# Reshaping a nanobody against a DUF1492 domain-containing protein

The target is a DUF1492 domain-containing protein. The site lies on its helices, where charged side chains are mixed with hydrophobic ones.

Target sequence: MTPEQVKEKLEGVKWISKEIKGLYLELEALEGGIIKKPTLSHSRVQASRENKTENNLISVLKLKEDTLQRIERLTEERMEISRLIDKLVNPLERSVLRLFYLNNLDAWQVAEEIDKSKTTVYRVKQEAIEHLSKVEGAN

Starting nanobody: QVQLVESGGGLVQVGGSLRLSCVVSGSVSGFGRMGWYRQAPGKRREMVADISIFDKTYYAGSVKGRFTISRDNAKKTSYLQMNNVKPEDTGVYYCRLPSGGDYWGQGTQVTVSS

Computed backbone of the complex, before any changes:
């Protein structure tokens, strides 16, 4: 891969962790809805509400399954990027790429985490991308 | 400013084919993951197809085998090929770029007529 192709892959998954967190929150909301039952009131109304409750439960379970599949796909993609980063020998380079692309920290936040200047963060990031472009199996 | 523009929507007969395009413009430093979603009147917006940065594709069960997602990174464009369309495919189709700000297009109408 060229350095530009490496950068495009890294930028493409920059927000994966945030999306996964949002999907887990959605999953928690769906599970809360599953355990609640509507209030019963009238025998004829009760039969209608029981049918709605069963249909709602089926719909919620299907949405839960879809949400879990999305989480699984995003987790696998994040793991593939994580394995790509781990091919770097330099631990500072690995840390900068993880913080910036997988954890969505900006350059100031990354600099704070590694106790370096923002200029150093940008330099290390560029060097890491160039080194990663030369690693075999980097896709 | 990132902008997504869908095109290729319109009227198509049952069993026919249609190709949607989504062009990404602006300062995009990571064109990789793309998605197509649709919304029928009175329904929630639902995922139709996703393509990963490693070219893995995923489809809703209702469109699997009929629709194909692809992308051209050089043109910063995603495509949705819709084959053997059905009346239930009618709706507004949106492309999604889940990078940074989670960008969405304005949508393109697809109407399947018998």

All structures and binding outcomes here are computed predictions, with no affinity measurements behind them. Residues are numbered sequentially along each chain, not by an antibody scheme. Substitutions are always in the binder, and each candidate is compared with its parent, the best design so far.

## 1. S29R/S52N/I53S

Binder S29 hydrogen-bonds to target E11, S52 grazes target E77, and I53 rests against target K9, G12, V13, E77 and I81. What does S29R/S52N/I53S do?

Prediction: The modelled interaction gets much stronger, and this candidate becomes the parent. Binder S53 keeps the backbone hydrogen bonds to target K9 and E77 and adds a side-chain bond to E77, which binder N52 also packs against. Binder R29 has no steady partner, but P98 and D102 reach target W15, and F54 reaches target K9. Polar neighbors may suit the E77 carboxylate better than isoleucine does, though no substitution is tested alone.

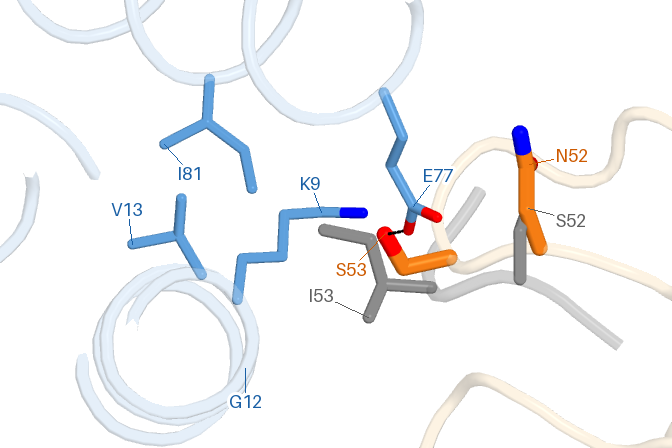
I53S and S52N near target K9, G12, V13, E77 and I81, with old side chains gray, new ones orange and target residues blue. Dashes in these pictures mark polar contacts in a single prediction; the text goes by what most predictions agree on, which may be fewer bonds.

## 2. R33V/F54L/K56L

Binder R33 touches target I16 and forms salt bridges with E19 and E77. Binder F54 lies against target K9, E77, E80 and I81, while K56 pairs with target E76. How does R33V/F54L/K56L fare?

Prediction: It is far less likely to bind, by the model, and has no reliable pose. Removing two positive charges that face glutamates is a plausible cause.

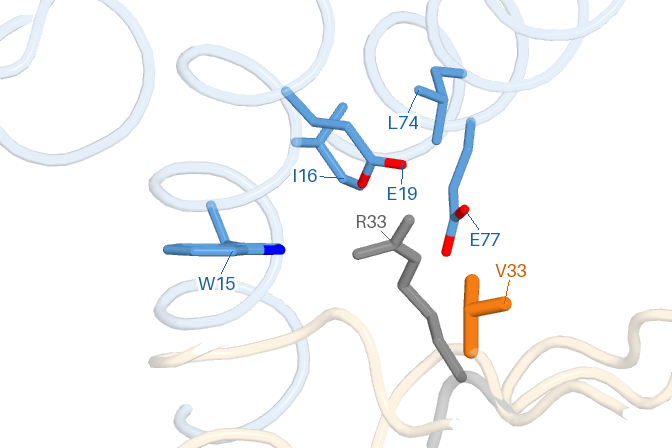
R33V overlaid on the parent's pose, near target I16, E19 and E77.

## 3. F54E

What happens when F54E alone replaces the CDR2 ring lying against target K9, E77, E80 and I81?

Prediction: The substitution is predicted to be very harmful. The new glutamate forms a salt bridge with target K9 but sits near the like charge of E80, and binder R33 loses its bridge to target E19. One new ion pair apparently cannot repay the repulsion and lost hydrophobic packing.

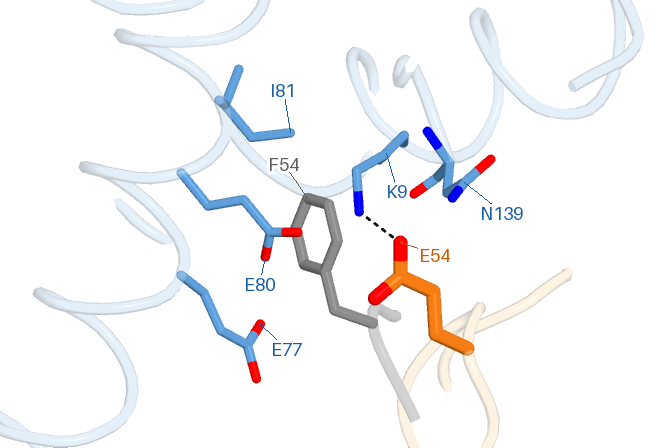
F54E beside target K9, E77, E80 and I81.

## 4. G30S/R33Y/Y58N

Binder G30 skims target E8, R33 bridges target E19 and E77, and Y58 leans on target R73. What follows from G30S/R33Y/Y58N?

Prediction: The modelled interaction gets much weaker, and the nanobody cannot be placed with confidence. Tyrosine lacks arginine's charge and asparagine offers less packing surface than a ring, so either loss may contribute.

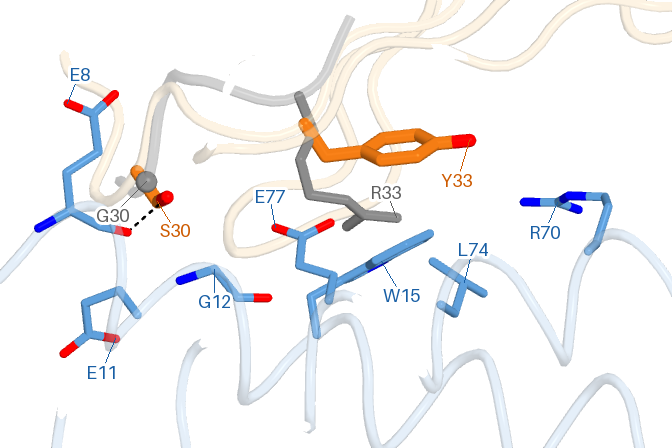
R33Y and G30S with target E8, G12, W15 and E77.

## 5. F31V/G100P/D102K

Binder F31 brushes target E8. In CDR3, G100 grazes target W15 and D102 packs against that same ring. How does F31V/G100P/D102K compare?

Prediction: This candidate is less likely to bind, by the model. Binder P100 and S99 now pack against target W15, but V31 and K102 find no steady partner. Binder R96 loses its salt bridge to target E19, which may outweigh the added packing.

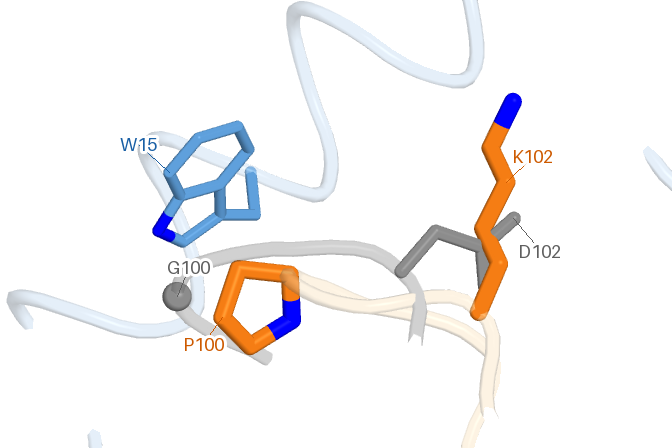
D102K and G100P around target W15.

## 6. G30Y/R33F/N52K

Binder G30 lies at the edge of target E8, while binder R33 and N52 both meet target E77. What is the effect of G30Y/R33F/N52K?

Prediction: The combination is predicted to be very harmful, and no dependable pose emerges. A lysine at binder position 52 seemingly cannot make up for the missing arginine, although the added rings could also crowd the interface.

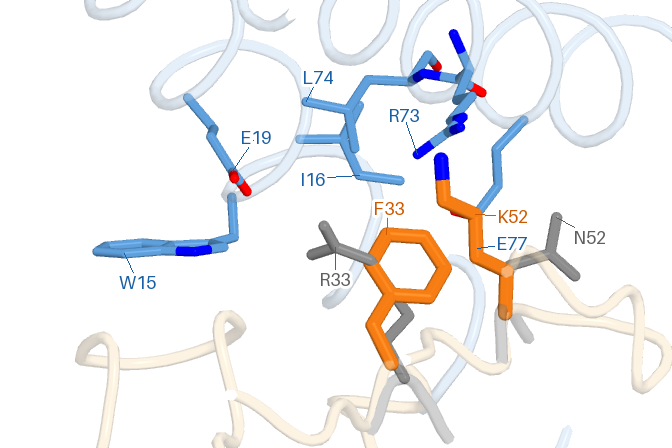
R33F and N52K overlaid on the parent's pose, near target E19, R73 and E77.

## 7. F54M/R96K/G101S

Binder F54 covers target K9, E77, E80 and I81, R96 pairs with target E19 near target R70, and G101 brushes target W15. What comes of F54M/R96K/G101S?

Prediction: The modelled interaction gets weaker. Methionine keeps target E80 and I81 and reaches L84, but gives up K9 and E77. Binder K96 loses the salt bridge while staying near the positive target R70. Preserving hydrophobicity and charge may not suffice when shape and reach change.

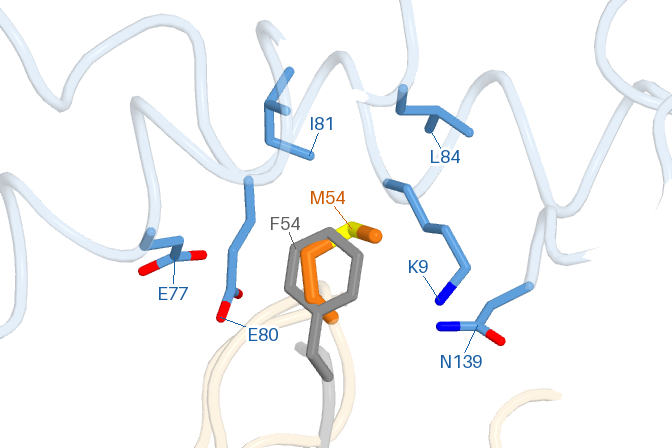
F54M among target K9, E77, E80, I81 and L84.

## 8. R33D/F54Q/G101L

Binder R33 pairs with target E19 and E77, F54 covers target I81, and G101 skims target W15. Where does R33D/F54Q/G101L lead?

Prediction: By the model, the candidate is far less likely to bind, and its placement is uncertain. Aspartate would probably repel the glutamates, while glutamine would cover the hydrophobic patch poorly.

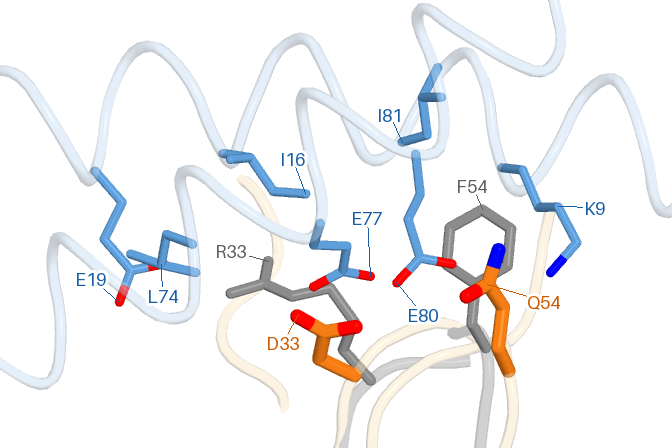
F54Q and R33D overlaid on the parent's pose, near target E19, E77 and I81.

## 9. R33F/N52Y/G100F

Binder R33 and N52 both contact target E77, and G100 lightly touches target W15. What if R33F/N52Y/G100F makes all three aromatic?

Prediction: The change is predicted to be very harmful. There is no trustworthy pose to inspect, but bulky neutral rings seem a poor replacement for the charged and polar groups around target E77.

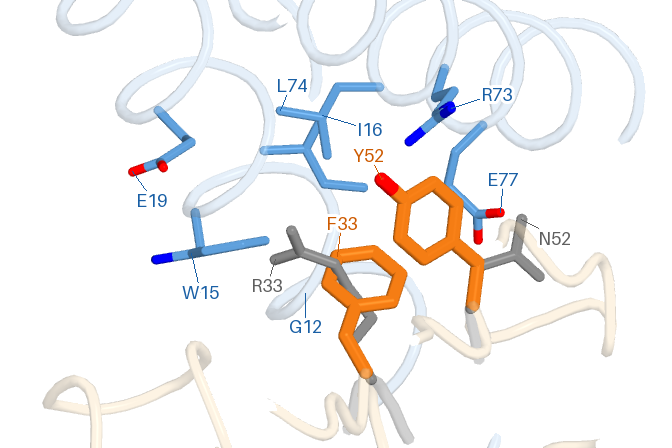
R33F and N52Y with target I16, E19, R73 and E77.

## 10. F31L/N52R/S53T

Binder F31 grazes target E8, N52 rests on target E77, and S53 hydrogen-bonds to target K9 and E77. How does F31L/N52R/S53T perform?

Prediction: The modelled interaction gets much weaker, with no convincing pose even though binder R33 remains. Arginine offers charge and threonine keeps a hydroxyl, but both are larger than what they replace, so space near target E77 may be limiting.

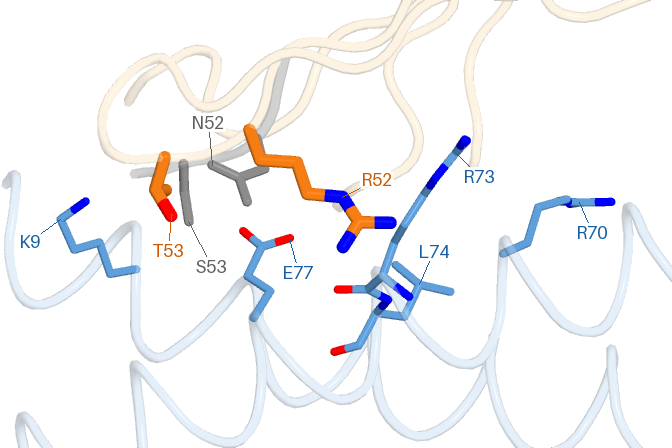
S53T and N52R overlaid on the parent's pose, near target K9, R73 and E77.

## 11. F31L/S53E/D102H

Binder F31 brushes target E8, the S53 hydroxyl bonds to target E77, and D102 lies against target W15. What does F31L/S53E/D102H bring?

Prediction: Binding is far less likely, by the model, which settles on no reliable arrangement. A likely problem is the exchange of a small hydrogen-bond donor for a longer, negative side chain beside target E77.

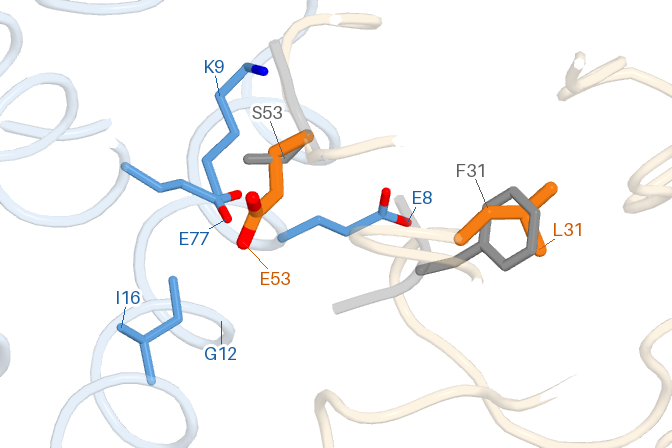
S53E and F31L overlaid on the parent's pose, near target E8, K9 and E77.

## 12. G32S

Binder G32, in CDR1, has no lasting contact with the target. What happens with G32S?

Prediction: The substitution is predicted to be helpful and is carried into the new parent. Serine only grazes target E8 and G12, while binder P98 and D102 lose their contacts with target W15. The contacts do not explain the gain. Replacing a flexible glycine might steady the loop.

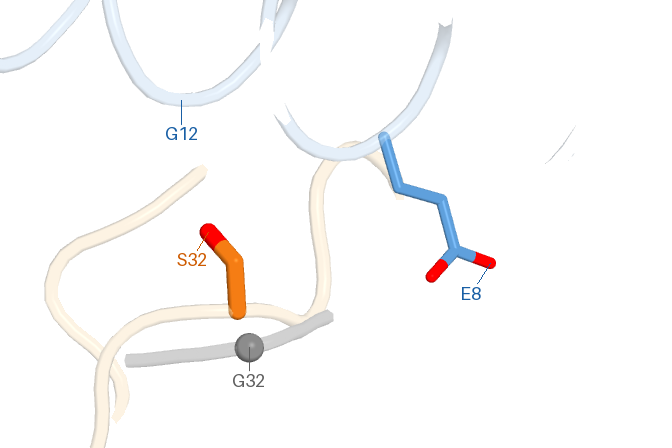
G32S beside target E8 and G12.

## 13. G30S/R33Y/S99R

Binder G30 now skims target E8, E11 and G12, and S99 brushes target G12 and W15. Binder R33 pairs with target E19 and packs against I16 and E77. How does G30S/R33Y/S99R turn out?

Prediction: The modelled interaction gets much weaker. Binder R99 forms salt bridges with target E19 and E77, but Y33 hardly reaches the target and binder R96 loses target E19. Supplying the charge from another loop apparently does not reproduce the original arginine's fit.

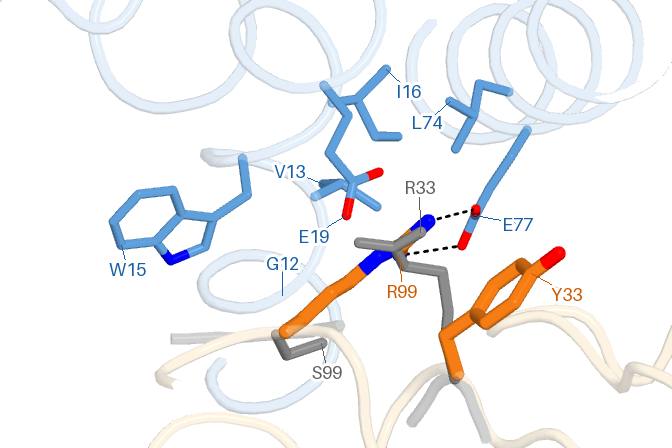
S99R and R33Y with target G12, I16, E19 and E77.

## 14. R33L

What does R33L alone do to the binder position that meets target I16, E19 and E77?

Prediction: It is predicted to be harmful. Leucine packs against target L74 and makes a backbone hydrogen bond to E77, but target E19 loses its salt bridges to both binder positions 33 and 96. This isolates the value of arginine and suggests that hydrophobic packing cannot replace its charge.

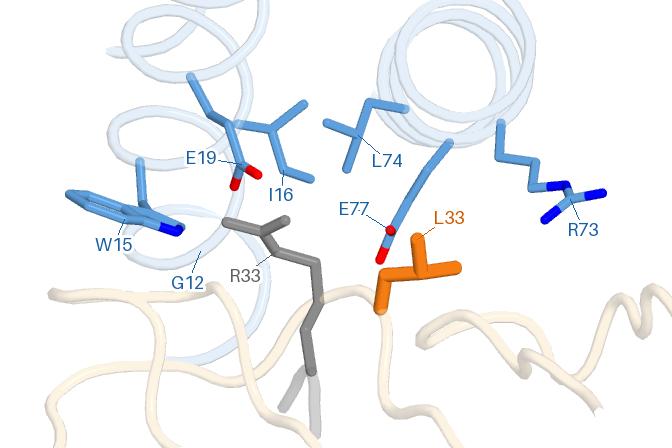
R33L near target I16, E19, L74 and E77.

## 15. K56N/G100R/D102S

In this parent, K56 only brushes target E76, G100 grazes target W15, and D102 has no steady partner. What results from K56N/G100R/D102S?

Prediction: The candidate is more likely to bind, by the model, and becomes the parent. Binder R100 packs against target W15 despite the nearby positive K18, and binder D50 pairs with target R73. Binder N56 skims target E80, while S102 stays free. Arginine lying against the indole ring is a plausible benefit, but the three substitutions cannot be separated.

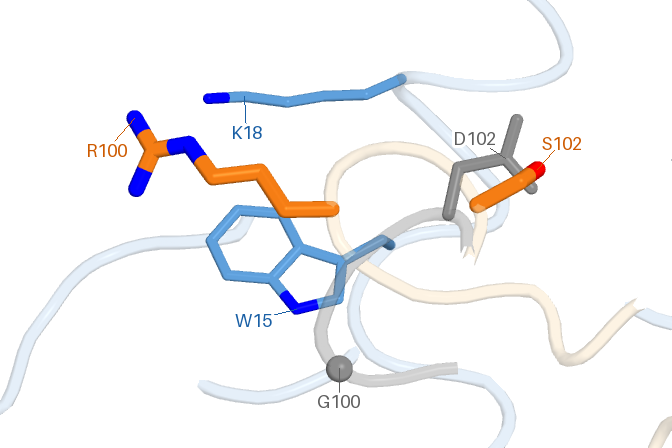
G100R and D102S near target W15 and K18, with the earlier binder overlaid on the candidate's pose.

## 16. G30H/N52A/Y58W

Binder G30 skims target E8, E11 and G12, N52 rests on target E77, and Y58 leans on target R73. How does G30H/N52A/Y58W fare?

Prediction: The modelled interaction gets much weaker. Binder H30 packs against target E8, E11 and G12, and W58 keeps target R73. However, binder A52 scarcely reaches target E77, and binder F54 loses its packing there. Extra CDR1 contact may not compensate for loosening CDR2.

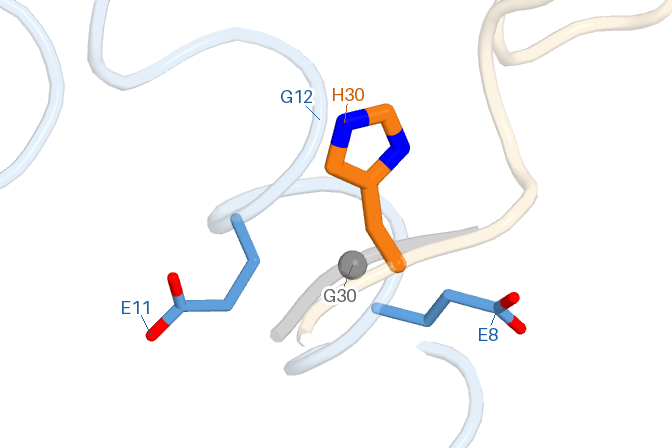
G30H beside target E8, E11 and G12.

## Which design comes out on top?

Candidate 15 is the best overall. It carries S29R/G32S/S52N/I53S/K56N/G100R/D102S and, by the model, is far more likely to bind than the starting nanobody, with a confidently predicted interface.

Final sequence: QVQLVESGGGLVQVGGSLRLSCVVSGSVRGFSRMGWYRQAPGKRREMVADINSFDNTYYAGSVKGRFTISRDNAKKTSYLQMNNVKPEDTGVYYCRLPSRGSYWGQGTQVTVSS

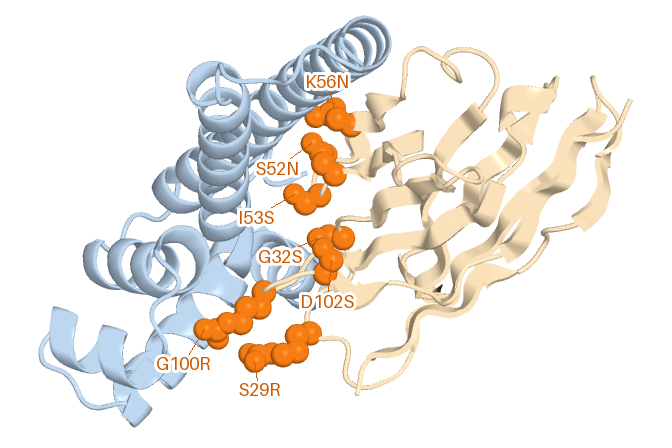
The final complex, with the target pale blue, the binder pale orange and side chains that differ from the start as orange spheres.

## What does this target want from a binder?

The predictions favor arginine at binder position 33, bridging target E19 and E77, and phenylalanine at 54, covering target I81 and its neighbors. Single substitutions support both. They also favor compact polar residues at binder positions 52 and 53 beside target E77, and arginine at 96 reaching target E19, though that evidence comes from combined changes.

Around this core, the favored binder has serine at 32, R100 against target W15, and D50 and Y58 at target R73. Its R29 pairs with target E11 in the final model.

The predictions argue against removing binder R33, placing acids at 33, 53 or 54, or enlarging 52 and 53. New contacts at the rim appear to be a poor trade for disturbing the fit around target E19 and E77.